Antibody swaps against a Comamonas FHA domain-containing protein

The target was an FHA domain-containing protein from Comamonas: MAKDILVKDKKRLSLHTWSVEEGFSTIGRDPGSRFMLDHPSVSRSHGAFFLRERAGVLTIEDHGSTNGTLVNGVPVKRKILFAGDVVQIGDFQLYILQGSAAQGQPGPALGSGRA

The starting antibody Fv, numbered sequentially along each of its VH and VL chains, was: VH: EVQLQQSGPELVKPGASVKMSCKASGYDFTSYDMHWVKQKPGQGLEWIGYIDPSLDNTKYNEKFKGKATLTSDKSSSTAYMELSSLTSEDSAVYYCARSSSLDYWGQGTLVTVSA VL: DIVMTQSPATLSVTPGDRVSLSCRASQSILHVLHWYRQKSHESPRLLIKYASQRESGIPSRFSGSGSGSDFTLSINSVEPEDVGVYYCQNHYDGRITFGSGTKLEIK

Here is the predicted structure of the unmutated complex.
């Protein structure tokens, strides 16, 4: 089951939604990125999401980006994400939405399965 | 179809310079970094650096600073590498390759430095 | 620089064998590891990107695994056209380093 992410460009007020699917999904300025952010503040190979749908675990990775990746204002190299978290990549804010677990397993409420 | 067409082989004398080209087609040239890689006969691969054609910025392996100069021409979708002060250690095949994942490679340019 | 160590240096195998090629990084590179095959007198070809994602057109007998600092390329059943030198590569810190290669040969 995919995890929905609301993408907001801080300066242009544009909004759209990404649906992250099982496995590894790249984020970057390169057109070949699964999730492209076409702005100079974003590295070409900036990072990636890693989703284990069965476990309900979504991870963000930073791949040595120029401007870094922040989760709730804190720079990270790798971090497990929960609903309500905000990831900043360059001029973009990525809001981790409450996912619906349509796999027949009751999804724990937001914040379950984390420390 | 993405293609990287490199210039032909070069036979040069020690102390001279050589400039080789890598013409890109089948994609938007300014959307990806162009990397250069050295391979001496029978040996492994060695990264030289890259150029970002959209920003005209470069990054070099320290070993090649002062040896290699990377430029590009957006109007012809062509990347260039110039090697200066040639010695026998510069005799190699030189590849251009697209993006940090090196997903497409040119056919290589053979440089032979001989008195 | 991040040092990439490949082993073994050479593998001599019979067609049909299952083989595993090792690549180790001197520090964690998360999933930023790519595999290439270079046949004699040819350019390298990308096989696997980001540790486990097989490129389009690459046979399913090739698979990659690992994360962090230890990575493996597996060939389920070696075919004669798999002869060549296999390289791993990372670009985790915006610089590229290659492993020294593993030569795969028949016999």
């Amino acid at each position: 089951m995919a995890k929905d992410i609301l993408v907001k460009d801080k300066k242009r007020l544009s909004l759209h939604t990404w649906s992250v699917e099982e496995g590894f999904s790249t984020i970057g300025r390169d057109p070949g990125s699964r999730f492209m952010l076409d702005h100079p503040s974003v590295s070409r190979s900036h990072g990636a999401f890693f989703l284990r749908e069965r476990a309900g675990v979504l991870t963000i990775e930073d791949h040595g980006s120029t401007n870094g990746t922040l989760v709730n204002g804190v720079p990270v190299k790798r971090k497990i994400l929960f609903a309500g978290d905000v990831v900043q990549i360059g001029d973009f804010q990525l809001y981790i939405l409450q996912g619906s677990a349509a796999q027949g397993q009751p999804g724990p409420a937001l914040g379950s399965g984390r420390a | 179809e993405v293609q990287l067409q490199q210039s032909g082989p070069e036979l040069v004398k020690p102390g001279a310079s050589v400039k080789m080209s890598c013409k890109a087609s089948g994609y938007d040239f300014t959307s990806y970094d162009m990397h250069w890689v050295k391979q001496k006969p029978g040996q492994g691969l060695e990264w030289i650096g890259y150029i970002d054609p959209s920003l005209d910025n470069t990054k070099y392996n320290e070993k090649f600073k002062g040896k290699a100069t990377l430029t590009s021409d957006k109007s012809s979708s062509t990347a260039y590498m110039e090697l200066s002060s040639l010695t026998s250690e510069d005799s190699a095949v030189y590849y251009c390759a697209r993006s940090s994942s090196l997903d497409y490679w040119g056919q290589g340019t053979l440089v032979t430095v001989s008195a | 620089d991040i040092v990439m160590t490949q082993s073994p240096a050479t593998l001599s195998v019979t067609p049909g064998d299952r083989v595993s090629l090792s690549c180790r990084a001197s520090q964690s590179i998360l999933h930023v590891l790519h595999w290439y095959r270079q046949k004699s007198h040819e350019s390298p070809r990308l096989l696997i990107k980001y540790a486990s994602q097989r490129e389009s057109g690459i046979p399913s007998r090739f698979s990659g695994s690992g994360s962090g600092s230890d990575f493996t390329l597996s060939i389920n059943s070696v075919e004669p056209e798999d002869v060549g030198v296999y390289y791993c590569q990372n670009h985790y810190d915006g610089r590229i380093t290659f492993g020294s290669g593993t030569k795969l040969e028949i016999k």

Nothing was measured at the bench; every structure and every effect on binding came from a model's predictions.

1. The first round tried VH T30Q + VL H91N + VL Y92T. VH T30 hydrogen-bonded through its backbone to target R44, VL H91 grazed target S45 and H63, and VL Y92 shared a backbone hydrogen bond with target G64. Predicted binding was essentially unchanged, so the start remained the parent sequence, the best design so far. VH Q30 kept its bond, which needed no particular side chain, and VL N91 still grazed S45. VL T92 lost its bond, perhaps offset by a new one from VH S100 to target S45.

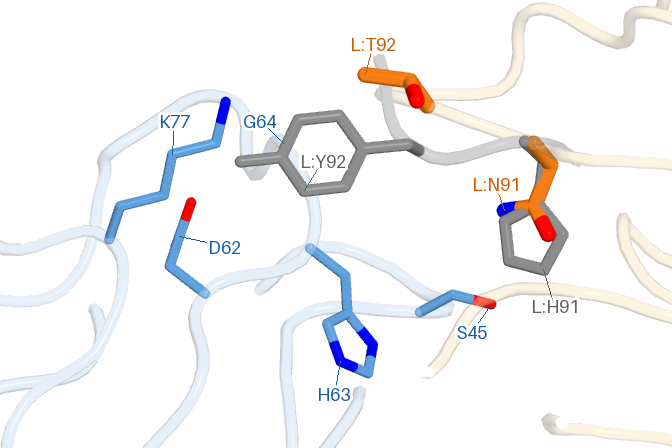
VL Y92T + VL H91N near target S45, H63 and G64, with old side chains gray, new ones orange and target residues blue. Only one of the repeated predictions is pictured each time, with dashes for its possible hydrogen bonds; the text counts only contacts that most of the models share.

2. Next came VH S54G + VH S100N. VH S54 hydrogen-bonded to target R44, while VH S100 only brushed target S45. Predicted affinity stayed about level, and neither swap was kept. Glycine, lacking a hydroxyl, gave up the R44 bond, while the longer asparagine lay against S45 and hydrogen-bonded to it. Loss and gain may have cancelled.

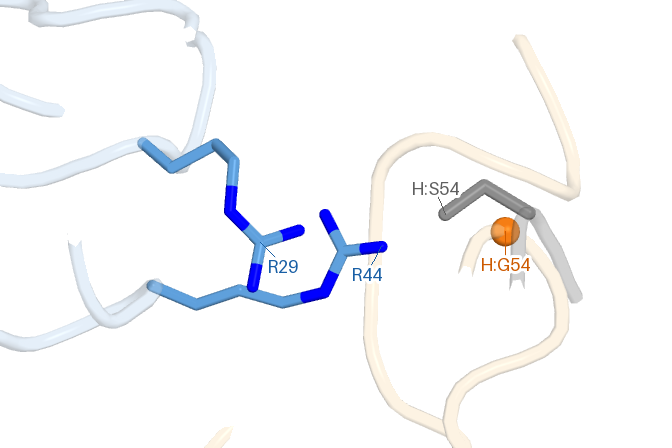
VH S54G beside target R29 and R44.

3. In VH S31G + VL L30V + VL Y50F, the serine had rested on target P31 with a backbone bond to R44, the leucine on target E61, and the tyrosine on target F24, T26 and H63. Predicted binding was far weaker. The antibody could not be placed reliably, leaving no new contacts to read. Every swap trimmed a contacting side chain, but none could be singled out.

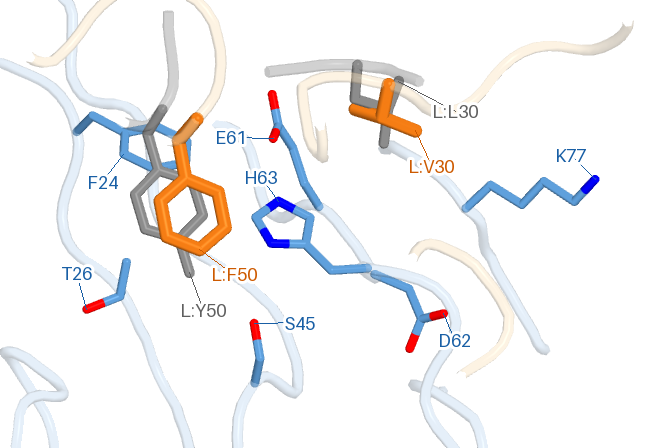
VL Y50F + VL L30V with target F24, T26, E61 and H63.

4. This round combined VH S54D + VL V32A + VL Y50F. The serine bonded to target R44, the valine lay against target H63, and the tyrosine covered target F24, T26 and H63. Predicted affinity decreased sharply, and no dependable complex emerged. Sharing VL Y50F with round 3 cast suspicion on losing the tyrosine hydroxyl, although that swap was never tested alone.

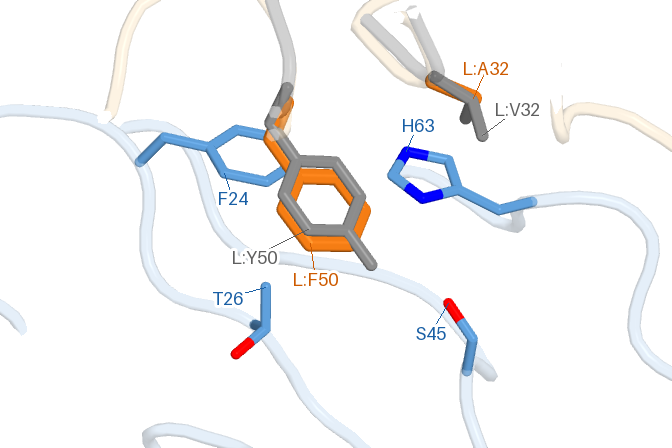
VL Y50F + VL V32A with target F24, T26, S45 and H63.

5. The swaps VL H31N + VL Y92N + VL D93S followed. VL H31 sat against target F24, F50 and E61 and hydrogen-bonded to E61; the tyrosine's backbone bonded to target G64, which the aspartate skimmed. Predicted binding was greatly reduced, with the binding mode uncertain. Asparagine can hydrogen-bond, but plausibly could not replace the packing surface of the histidine ring.

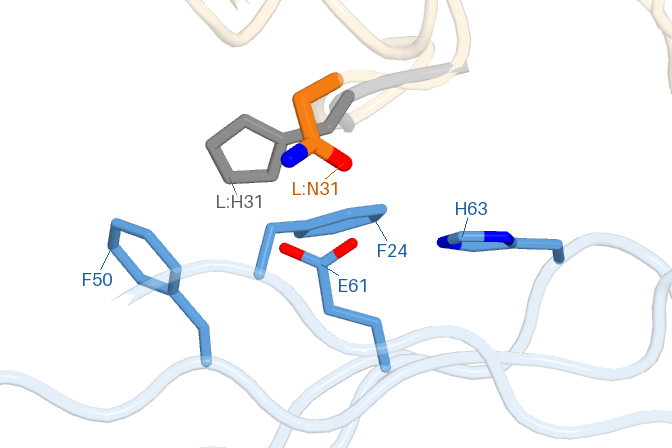
VL H31N, laid onto the parent sequence's pose, near target F24, F50 and E61.

6. VH S31W + VL H31V replaced the serine touching target P31 and R44 and the histidine touching target F24, F50 and E61. The pair was predicted to weaken binding severely. No trustworthy arrangement was found. Valine's side chain cannot hydrogen-bond to E61, a possible cause, though the bulky tryptophan may also have contributed.

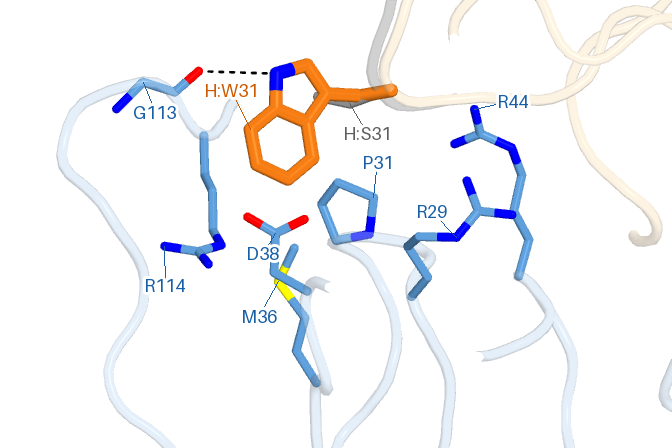
VH S31W among target R29, P31, M36, D38 and R44.

7. With VL L30H + VL H91T, the residues exchanged were a leucine resting on target E61 and a histidine lightly touching target S45 and H63. Predicted affinity decreased steeply, and the antibody's position was unresolved. A more polar residue at VL 30 or poorer loop support at VL 91 might have been responsible; the earlier contacts did not explain so large a drop.

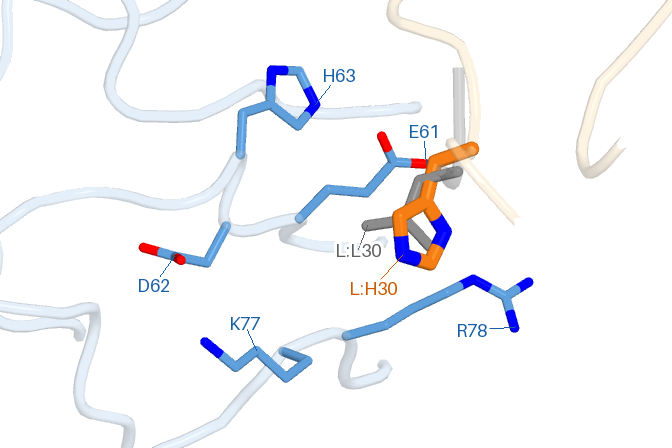
VL L30H near target E61, K77 and R78.

8. Then came VH S31E + VL H31N + VL Q53A. The serine met target P31 and R44, the histidine met target F24, F50 and E61, and the glutamine hydrogen-bonded to the backbone of target F24. Predicted binding was much weaker, without a reliable structure. Every variant replacing VL H31 had now fared badly, suggesting that it mattered, although other swaps always came along.

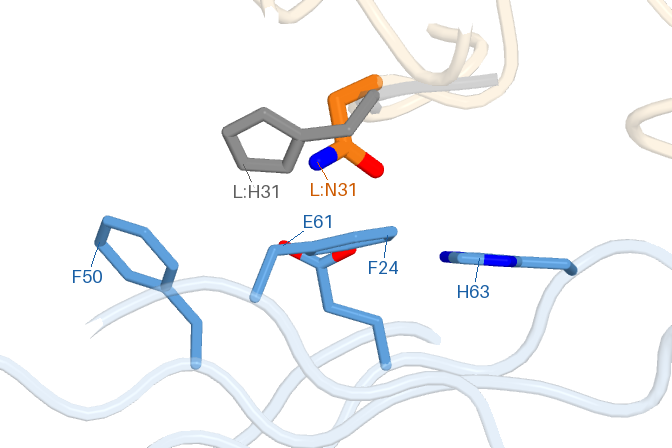
VL H31N with target F24, F50, E61 and H63.

9. VH S100N + VL L30F changed the serine brushing target S45 and the leucine against target E61. Predicted affinity increased, and this became the parent sequence. The asparagine hydrogen-bonded to S45, the phenylalanine spread across target E61, K77 and R78, and VL Y92 settled against target G64. Long charged side chains have hydrocarbon stems on which a ring can lie, which probably suited phenylalanine. Round 2's level result with VH S100N also pointed toward the ring, without isolating it.

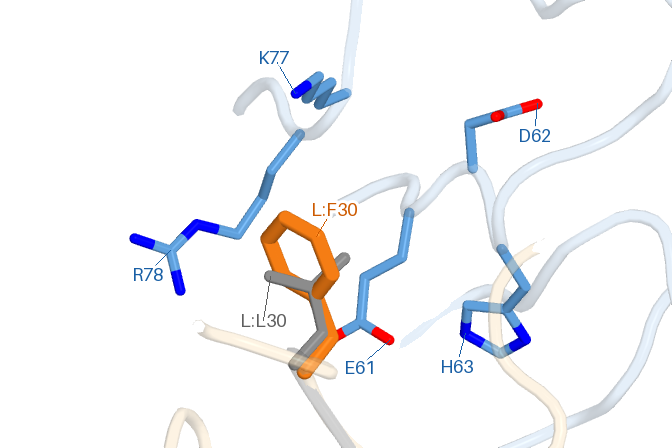
VL L30F beside target E61, K77 and R78.

10. The next set was VH D28T + VH S101Y + VL D93G. Neither VH residue had a lasting target contact, while VL D93 now shared a backbone hydrogen bond with target H63. Predicted binding was improved, and all three swaps entered the parent sequence. VH Y101 leaned on target D30 and hydrogen-bonded to it, VL G93 kept the backbone bond, and VH T28 stayed out of contact. Target S45 exchanged its bond to VH N100 for bonds to VL Y50 and VL H91. The tyrosine's reach to D30 was a plausible source of the gain, though the credit belonged to the set.

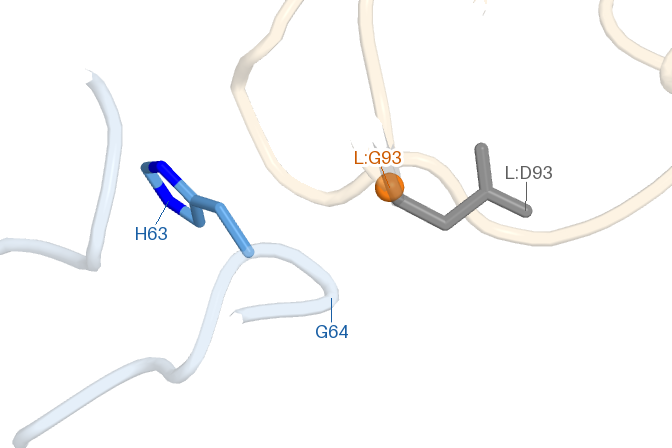
VL D93G next to target H63 and G64.

11. In VH T30S + VH S31L + VH Y101E, the threonine and serine had backbone bonds to target R44, the serine also touched target P31, and the tyrosine held target D30. Predicted binding was reduced. The backbone bonds and P31 contact survived, but VH E101 put a negative charge beside D30, so repulsion was a likely cost. Target S45 also reverted from its VL partners to VH N100.

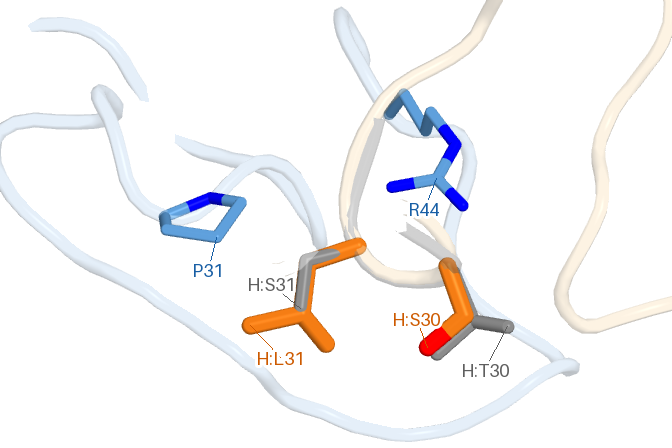
VH S31L + VH T30S with target P31 and R44.

12. VH N100E + VL V32S + VL G93Y altered an asparagine skimming target R44 and S45, a valine against target H63, and a glycine bonded to that histidine's backbone. A large decrease in predicted affinity followed, and the complex could not be modelled with confidence. Losing nonpolar packing and glycine's flexibility may have spoiled the fit around H63, but the glutamate's share was unknown.

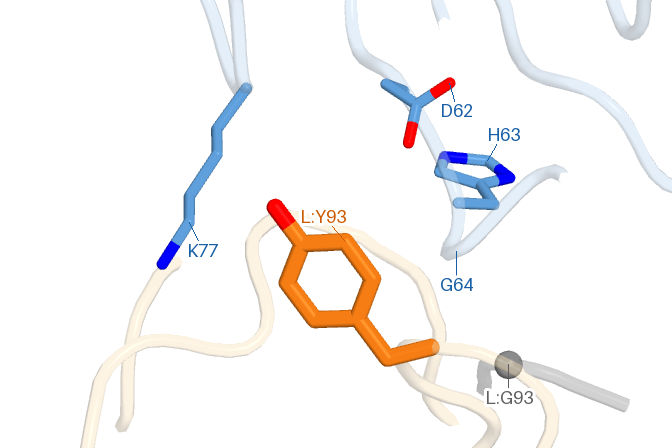
VL G93Y near target D62, H63, G64 and K77.

13. This round paired VH S99H + VL Y50L. The serine hydrogen-bonded to target D30; the tyrosine covered target F24 and T26 and bonded to S45. The swaps were predicted to weaken binding greatly. The histidine touched D30 without bonding, and the leucine retained only F24. VH Y32's packing and VH Y101's bond at D30 disappeared, as did VL Q53's bond to F24, suggesting that the disturbance spread through both patches.

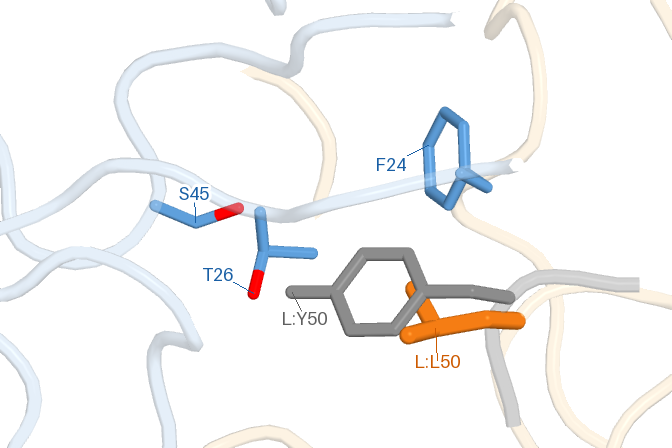
VL Y50L with target F24, T26 and S45.

14. VL Y50N + VL Q53V replaced that same tyrosine, on target F24, T26 and S45, and the glutamine bonded to the F24 backbone. Predicted binding was weaker. The asparagine reached only F24, the valine made no stable contact, and VH Y101 lost its bond to target D30. New contacts from VH N100 to target S45 and VL F30 to target H63 apparently did not compensate.

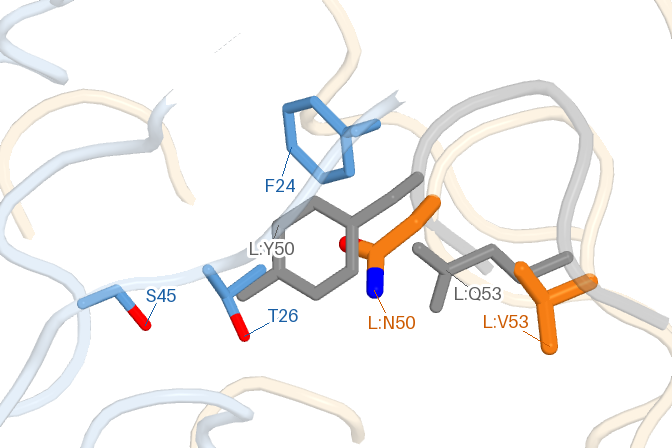
VL Y50N + VL Q53V beside target F24, T26 and S45.

15. Next was VH S31L + VH Y32K + VL Y92E. VH S31 met target P31 and R44, VH Y32 lay over target D30 and P31, and VL Y92 over target H63 and G64. Predicted affinity decreased. The leucine kept the serine's contacts, while the lysine formed a salt bridge with D30 and the glutamate with target K77. Surface salt bridges often yield little because water competes for the charges. Here they probably failed to repay the lost aromatic packing and the lost hydrogen bonds from VH Y101, VL Y50 and VL Q53.

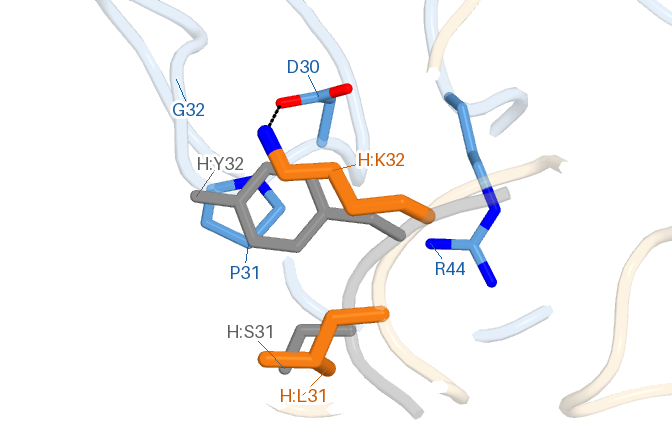
VH Y32K + VH S31L with target D30, P31 and R44.

16. VH S31Y + VH Y101P exchanged the serine at target P31 and R44 and the tyrosine bonded to target D30. Predicted binding was sharply reduced. VH Y31 preserved the serine's contacts, but proline let go of D30, and VL H91 came away from target S45. As in round 11, removing VH Y101 looked costly, and proline may also have distorted the loop.

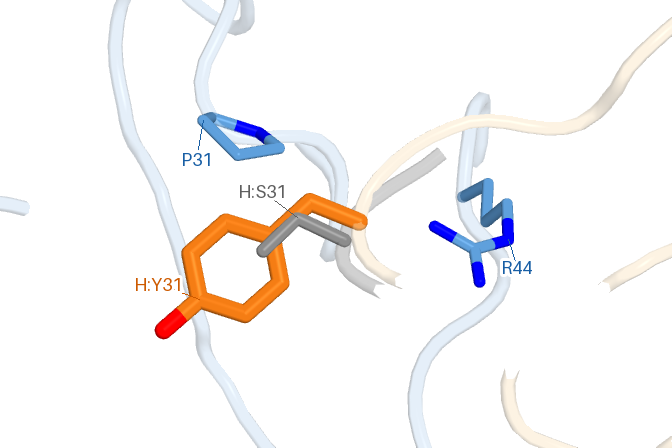
VH S31Y beside target P31 and R44.

17. In VH D52I + VL F30V + VL Y50V, the aspartate had formed salt bridges with target R29 and R44, the phenylalanine rested on target E61 and R78, and the tyrosine met target F24, T26 and S45. Predicted binding was far weaker, and no credible placement remained. Removing a complementary charge along with both rings probably undermined several patches at once.

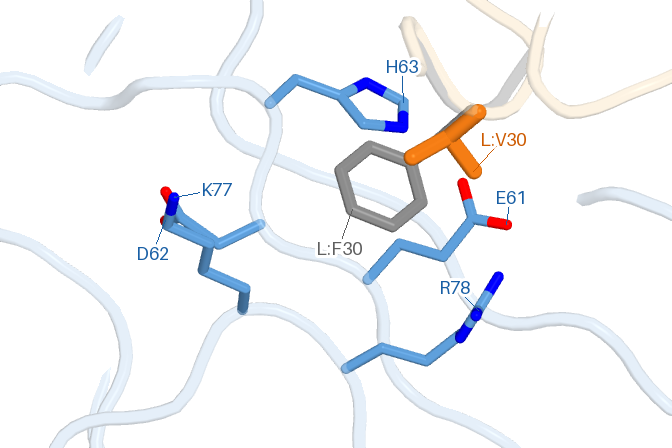
VL F30V, laid onto the parent sequence's pose, near target E61, K77 and R78.

18. VL A51V + VL G94E + VL I96S changed residues that had no persistent contact with the target. Predicted binding was stronger, and the set was carried forward. VL E94 hydrogen-bonded to target S43, and VH N100 regained its bond to target S45, while VL V51 and VL S96 stayed out of contact. The glutamate's reach may have extended the interface, though indirect help from the other swaps remained possible.

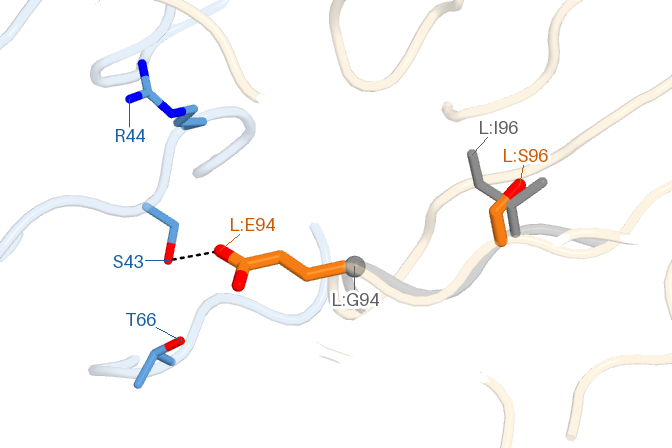
VL G94E + VL I96S with target S43, R44 and T66.

Round 18 gave the best design overall, with a confidently modelled interface and far stronger predicted binding than the start. It carried VH D28T + VH S100N + VH S101Y and VL L30F + VL A51V + VL D93G + VL G94E + VL I96S.

Its sequence was: VH: EVQLQQSGPELVKPGASVKMSCKASGYTFTSYDMHWVKQKPGQGLEWIGYIDPSLDNTKYNEKFKGKATLTSDKSSSTAYMELSSLTSEDSAVYYCARSNYLDYWGQGTLVTVSA VL: DIVMTQSPATLSVTPGDRVSLSCRASQSIFHVLHWYRQKSHESPRLLIKYVSQRESGIPSRFSGSGSGSDFTLSINSVEPEDVGVYYCQNHYGERSTFGSGTKLEIK

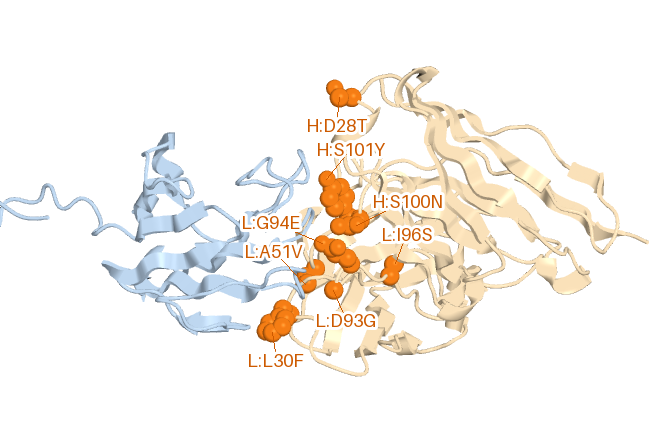
The whole final complex, with the target pale blue, the binder pale orange and side chains differing from the start as orange spheres.

Because swaps always came in groups, preferences at single positions were inferences. On VH, the predictions favored keeping the acidic D33 and D52 facing target R44, with VH D52 also reaching target R29. They favored tyrosines at VH 32 and VH 101 around target D30 and P31; every modelled interface that lost the bond from VH Y101 to D30 had weaker predicted binding. VH 30 and VH 31 bonded to target R44 through their backbones, and those bonds survived several side-chain changes.

On VL, the predictions favored rings: F30 across target E61, K77 and R78, H31 at target F24 and E61, and Y50 over target F24 and T26. VL V32, Y92 and G93 supplied packing and a backbone bond around target H63. The target's serines suited polar partners, with VH N100, VL Y50 and VL H91 bonding to S45, and VL E94 to S43.

The predictions argued against shrinking VL Y50 or removing its hydroxyl, replacing VL H31, putting an acid or proline at VH 101, and trading aromatic packing for surface salt bridges. They favored keeping those anchors while adding longer side chains that reached neighbouring target residues.